Interviewer: How does a binder grip a site where exposed backbone and hydrophobic side chains lie among charged residues? Our target is a helix-turn-helix protein from Bacillaceae, and our binder is a nanobody, numbered sequentially rather than by antibody convention.

Target: MKIEFGRCLLREVLRRAGMKQIDLAERSSKTETQISDYINGRKYMSYRTAIEFSIIIGCHAEEFYDWEYQGFKKEE

Starting binder: QVQLVESGGGLVQAEGSLRLSCLVSGDALSINSVGWYRQAPGKQREFVARIFPDGVALYADSVRGRFTISKDNSKKTLYLQMGSLQPEDTAVYYCRLFPPSAYWGQGTQVTVSS

Modelled complex:
Amino acid sequence: MKIEFGRCLLREVLRRAGMKQIDLAERSSKTETQISDYINGRKYMSYRTAIEFSIIIGCHAEEFYDWEYQGFKKEE
Amino acid sequence: QVQLVESGGGLVQAEGSLRLSCLVSGDALSINSVGWYRQAPGKQREFVARIFPDGVALYADSVRGRFTISKDNSKKTLYLQMGSLQPEDTAVYYCRLFPPSAYWGQGTQVTVSS
Repeated sequence: MKIEFGRCLLREVLRRAGMKQIDLAERSSKTETQISDYINGRKYMSYRTAIEFSIIIGCHAEEFYDWEYQGFKKEE
Repeated sequence: QVQLVESGGGLVQAEGSLRLSCLVSGDALSINSVGWYRQAPGKQREFVARIFPDGVALYADSVRGRFTISKDNSKKTLYLQMGSLQPEDTAVYYCRLFPPSAYWGQGTQVTVSS
């Protein structure tokens, strides 16, 4: 069983939810710099961080990364 | 289960105004972010405005300064005051609740004639 993780989609998720990076930073435990690290692929979000962001933004945590599982892809 | 019911849409002349309402069942309005999206024919649904439980509002750039989102928790109603309306504002407007699994109303049509 293999999961292939692609690029971080947080920028697109925020745009669709009507939020900027600073709006997420002000409501989360993360700074704008840490959020930039996720967006630019310098760090992966922990499960806890993904859940926190998903609640603040109003989305599912699996939307934050482009991924594939044995020929299945998440649908946008 | 949560229910969202939009009303207040209609036909209006350019530069006119309209106020949309969304009735939200239970306590959901007071504890969740809520907002408005719209979908014009042949386009994807797009963000319009949202309001957090603490009252802070965010707007799409295309509507900033013309639209005002507000809520009245005692009436369980979300509002969108739309001013300076233009034909490009023509769309079905949807009320949305922001838990991870989003809840949507059925939409109300707004048509702006030139």

Designer: It has to satisfy polar groups while covering greasy ones. All structures and outcomes here are computed predictions, untested by experiment. Each trial mutates the incumbent, the best binder so far.

Interviewer: In CDR2, F52 rests on target M19 and R27; in CDR3, S101 grazes target H60. Is F52->R/S101->H likely to reinforce the interaction?

Designer: No, it likely undermines it severely. No reliable pose emerges. Arginine may be repelled by target R27, but the two mutations cannot be separated.

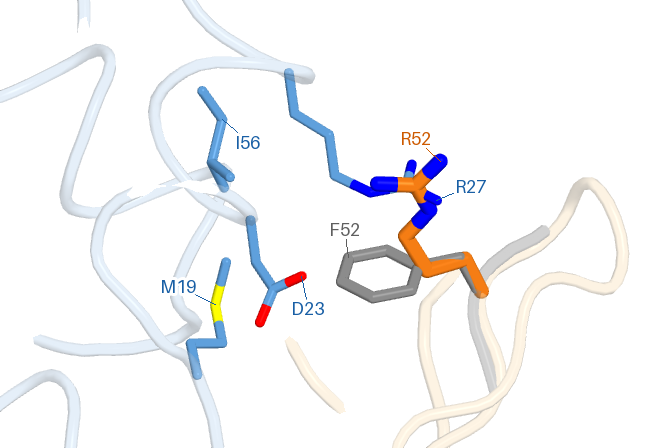
F52->R overlaid on the incumbent's pose, with the old side chain gray, the new orange, and target M19, D23, R27 and I56 blue. These views use one predicted model apiece and draw its polar contacts as dashes; the text follows the consensus of the predictions, so the two can differ.

Interviewer: In CDR2, R50 hydrogen-bonds to the target backbone at A17 and I57, and D54 forms a salt bridge with target R27. Could R50->V/D54->E tighten the hold?

Designer: No, the predicted hold is far looser, with no dependable placement. Valine cannot make those bonds, and glutamate's extra length may misalign the bridge.

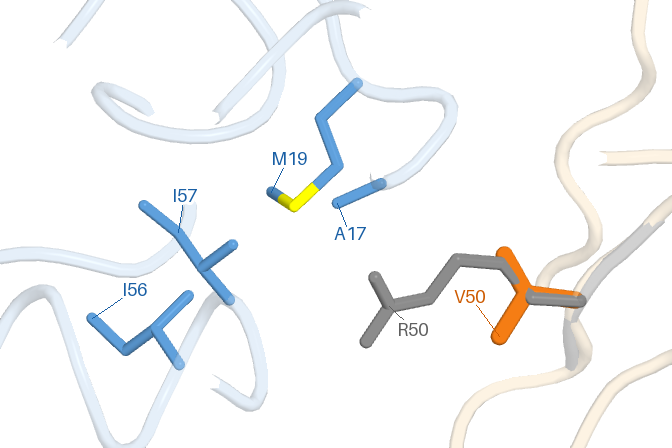
R50->V overlaid near target A17, M19 and I57.

Interviewer: F98 in CDR3 lies against target G58. Does the F98->Y variant bind more tightly or more loosely than the incumbent?

Designer: More loosely, by prediction. The pose is uncertain; perhaps the added hydroxyl finds no partner in these surroundings.

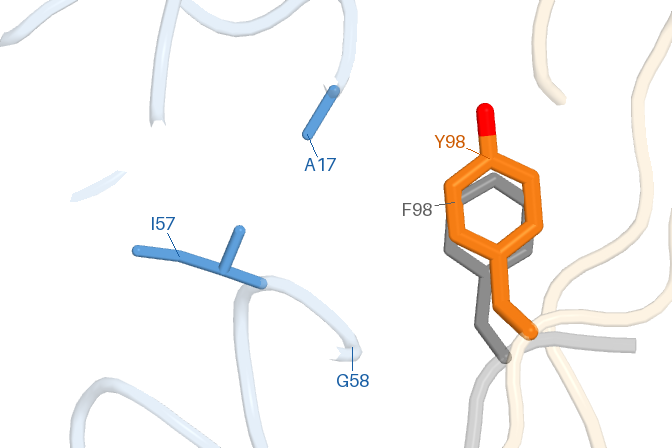
F98->Y beside target A17, I57 and G58.

Interviewer: Binder L58 contacts target M19 and D23, while V56 grazes target R27, P99 target G58 and C59, and S101 target H60. Is V56->L/L58->Y/P99->L/S101->N likely to strengthen binding?

Designer: No, it likely weakens it. Y58 lies on target G18 and K20, the other replacements remain peripheral, and binder P100 gains target I55. Leaving target M19 and D23 may cost more than this returns.

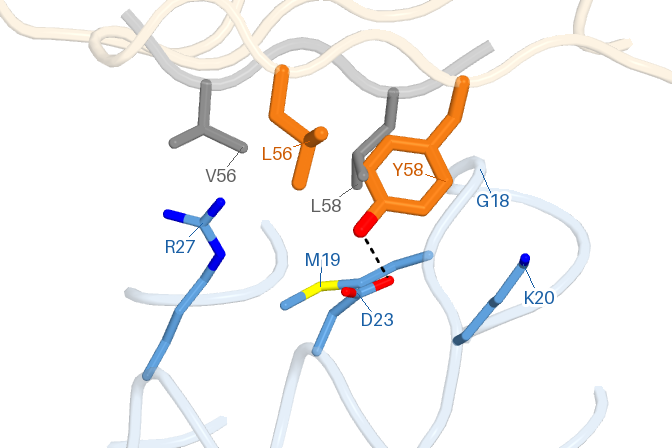
L58->Y/V56->L near target G18, M19, K20, D23 and R27.

Interviewer: F52 covers target M19 and R27, and R96 in CDR3 bonds to the backbone of target G58. Could F52->V/R96->P give a firmer hold?

Designer: No, a much looser one is expected, without a trustworthy pose. Valine offers less surface, and proline cannot donate that bond and may distort the loop.

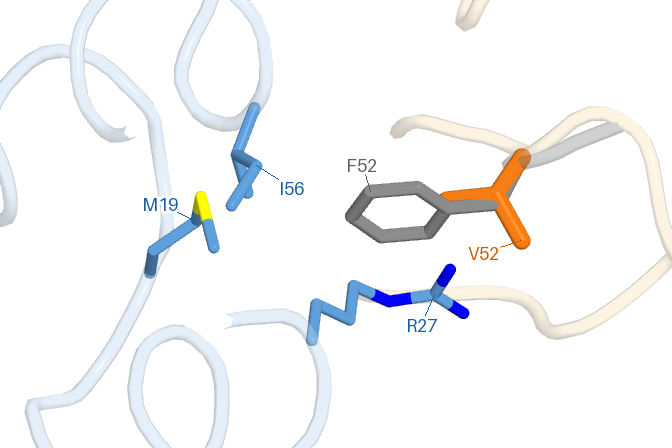
F52->V overlaid near target M19, R27 and I56.

Interviewer: F52 and D54 engage target R27, P99 skims target G58 and C59, and P100's backbone bonds to target H60. Is binding tighter or looser with F52->T/D54->N/P99->I/P100->N?

Designer: Far looser in the prediction, and the placement is unresolved. Losing a ring, a charge and two loop-stiffening prolines could all contribute.

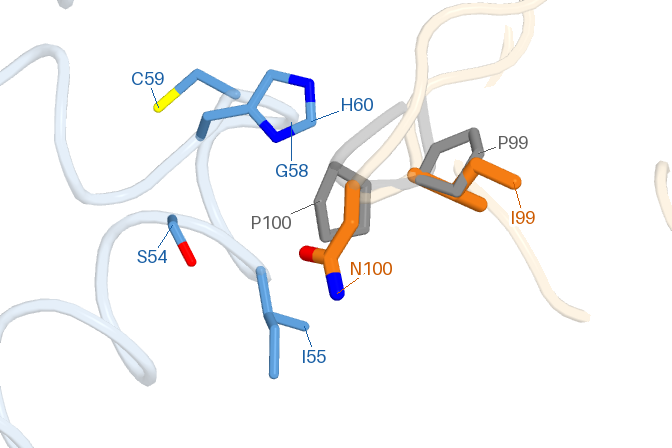
P100->N/P99->I overlaid near target I55, G58, C59 and H60.

Interviewer: F52 meets target M19 and R27, and F98 meets target G58. Is F52->I/F98->I likely to reinforce the interface?

Designer: No, it likely undermines it badly, leaving no convincing pose. Isoleucine is still hydrophobic, so shape or reach may matter at one or both positions.

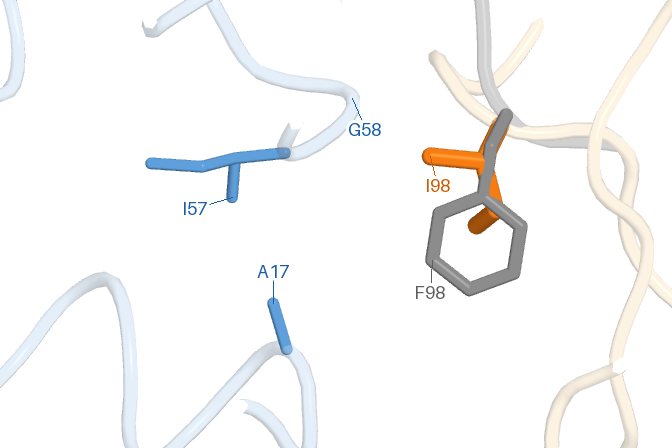
F98->I overlaid near target A17, I57 and G58.

Interviewer: With F98 against target G58 and S101 just reaching target H60, could F98->L/S101->L tighten the grip?

Designer: No, the modelled grip is far looser. New contacts are uncertain, but leucine may fit against glycine less well than a flat ring does.

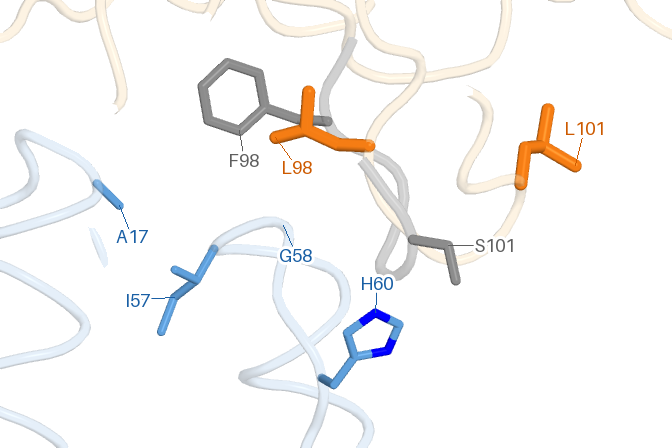
F98->L/S101->L beside target A17, I57, G58 and H60.

Interviewer: Binder R50, F52 and L58 surround target M19, and S101 brushes target H60. Does R50->Y/F52->W/L58->N/S101->T bind more tightly or more loosely?

Designer: Much more loosely, as computed, with no settled pose. Two bulky neighboring rings may crowd each other, though no single mutation can be blamed.

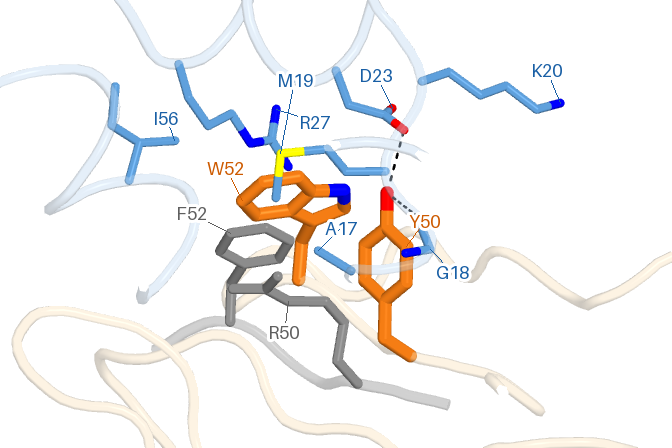
R50->Y/F52->W near target A17, M19, D23 and R27.

Interviewer: R50 bonds to target backbone, D54 pairs with target R27, L58 touches target M19 and D23, and P100 bonds to target H60. Is R50->Q/D54->Y/L58->N/P100->T likely to bolster the interaction?

Designer: No, it is likely much weaker. The binder cannot be placed reliably; the forfeited salt bridge is one possible cause.

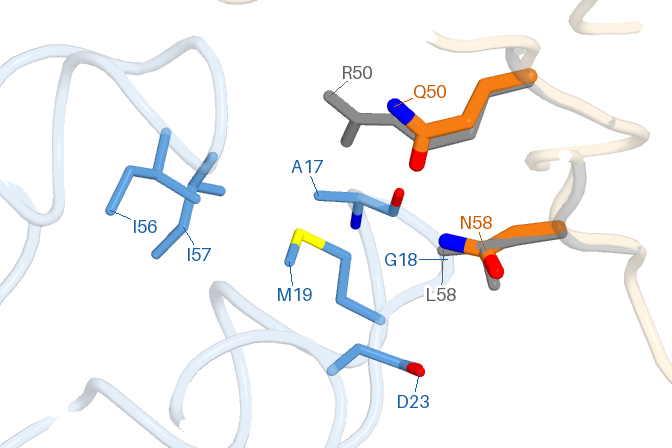
R50->Q/L58->N overlaid near target A17, M19, D23 and I57.

Interviewer: S101 makes only glancing contact with target H60. Could S101->D give a tighter hold?

Designer: Yes, a tighter hold is predicted, and this becomes the incumbent. D101 hydrogen-bonds to target H60, and binder P100 now nestles against that histidine. A carboxylate probably makes a better acceptor here than serine's short hydroxyl.

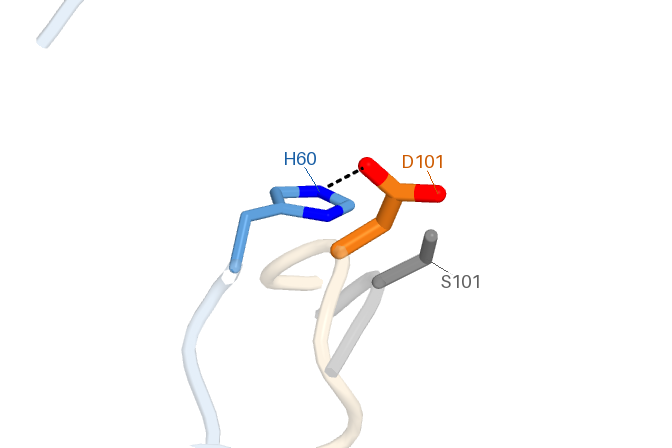
S101->D beside target H60.

Interviewer: L58 leans on target M19 and D23, while P99 skims target G58 and C59. Is L58->N/P99->T tighter or looser than the new incumbent?

Designer: Tighter, by prediction, so both mutations carry forward. N58 hydrogen-bonds to target D23 and the G18 backbone, while T99 stays marginal. Binder R50 trades its contact with target M19 for a bond to target I56's backbone, F52 gains target D23, and P100 shifts its packing from target H60 to I55. The amide plausibly suits this polar edge, although its effect is not isolated, and it also appears in two earlier losing combinations.

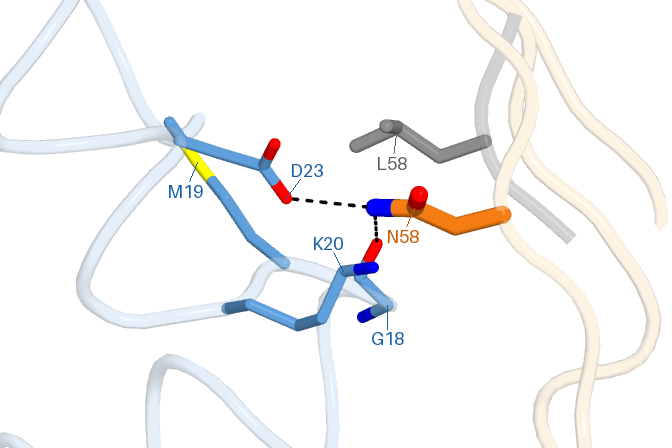
L58->N beside target G18, M19, K20 and D23.

Interviewer: Now R50 bonds to target A17, I56 and I57, and N58 to target G18 and D23. F98 touches target A17, and P100 target I55 and H60. Is R50->H/N58->M/F98->L/P100->T likely to reinforce binding?

Designer: No, it likely undermines it greatly, and no credible pose remains. Removing CDR2's hydrogen bonds while reshaping CDR3 may disturb both sides of the interface.

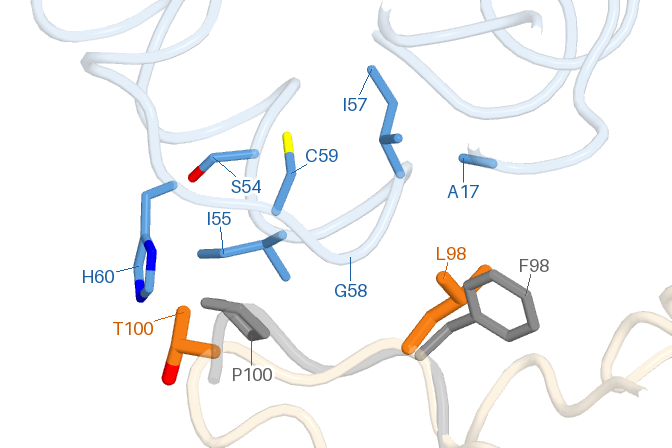
P100->T/F98->L overlaid near target A17, I55, G58 and H60.

Interviewer: F52 spans target M19, D23 and R27, and F98 touches target A17. R96 and D101 bond to target G58 and H60, respectively. Could F52->Y/R96->K/F98->I/D101->R firm up the hold?

Designer: No, the expected hold is far looser. Y52 keeps only target R27, and the other replacements make faint contact. Framework Y37 loses its bond to target R16's backbone, and binder R50 exchanges target I56 and I57 for G18 and M19. The net loss of hydrogen bonds probably contributes.

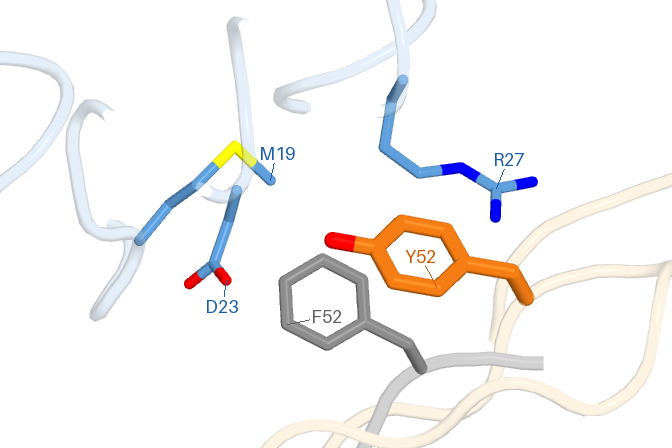
F52->Y beside target M19, D23 and R27.

Interviewer: I31 in CDR1 has no lasting contact, R50 bonds to the backbone of target A17, I56 and I57, F98 rests on target A17, and P100 meets target I55 and H60. Does I31->R/R50->L/F98->Y/P100->V bind more tightly or more loosely?

Designer: More tightly, as modelled, and all four join the incumbent. L50 presses on target G18 and M19. Y98 bonds to target A17's backbone and contacts both A17 and M19. V100 sits against target I55 and H60 without proline's backbone bond, and R31 has no steady partner.

Since F98->Y alone fares worse, context seems to matter. Removing binder R50 may free target A17's backbone for the tyrosine hydroxyl, though no variant isolates that pair.

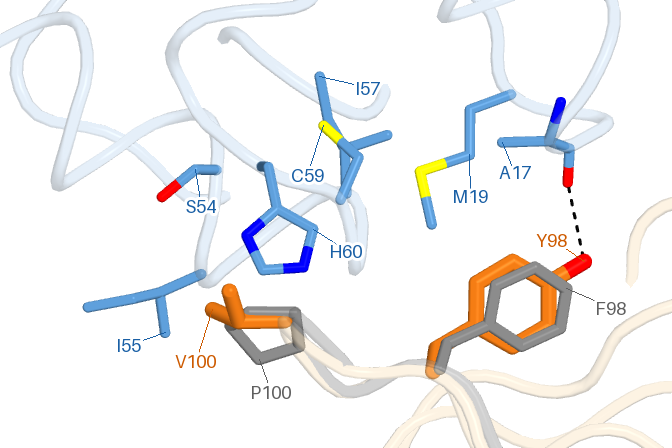
P100->V/F98->Y near target A17, M19, I55 and H60.

Interviewer: D101 hydrogen-bonds to target H60. Is D101->Y likely to reinforce the interaction?

Designer: No, it likely undermines it. Y101 only grazes target H60, and binder V100 loses its packing there too. This again suggests that a compact carboxylate suits the histidine.

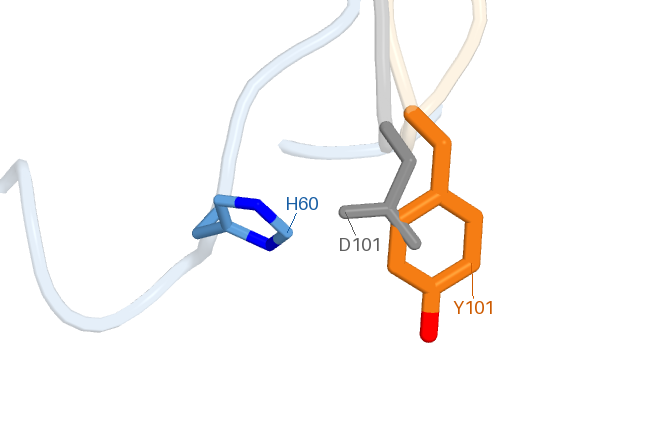
D101->Y beside target H60.

Interviewer: Which design comes out best overall?

Designer: The one carrying I31->R/R50->L/L58->N/F98->Y/P99->T/P100->V/S101->D. It is predicted to be far better than the start, with a confidently modelled interface.

Final binder: QVQLVESGGGLVQAEGSLRLSCLVSGDALSRNSVGWYRQAPGKQREFVALIFPDGVANYADSVRGRFTISKDNSKKTLYLQMGSLQPEDTAVYYCRLYTVDAYWGQGTQVTVSS

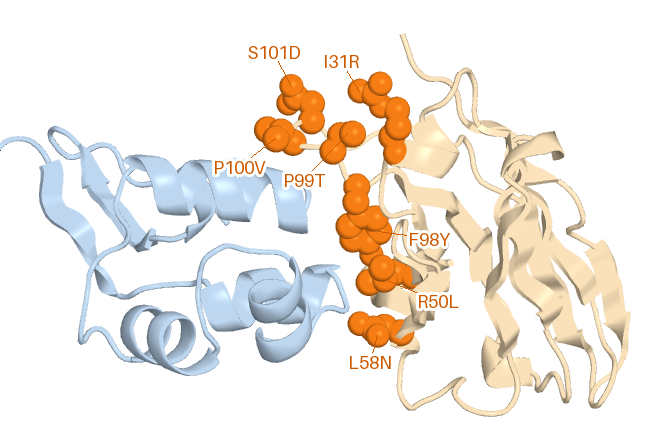
The final complex, with the target pale blue, the binder pale orange, and side chains that differ from the start as orange spheres.

Interviewer: What does this target want from a binder?

Designer: The predictions favor hydrophobic cover over target A17 to M19, supplied by binder F47, L50, F52 and Y98, with polar partners around it. Binder Y37, N58, R96 and Y98 bond to exposed backbone, N58 also engages target D23, and acidic D54 pairs with target R27. At target H60, they favor binder D101, the only gain isolated by a single mutation, beside a compact hydrophobic residue at 100. Contacts do not explain any benefit from binder R31 or T99.

They disfavor tyrosine at binder position 101, and at 98 in the otherwise unchanged starting design. Every variant that replaces binder F52, D54 or R96, or makes position 98 aliphatic, also fares far worse, though always alongside other mutations, so those changes are best avoided without being individually proven harmful.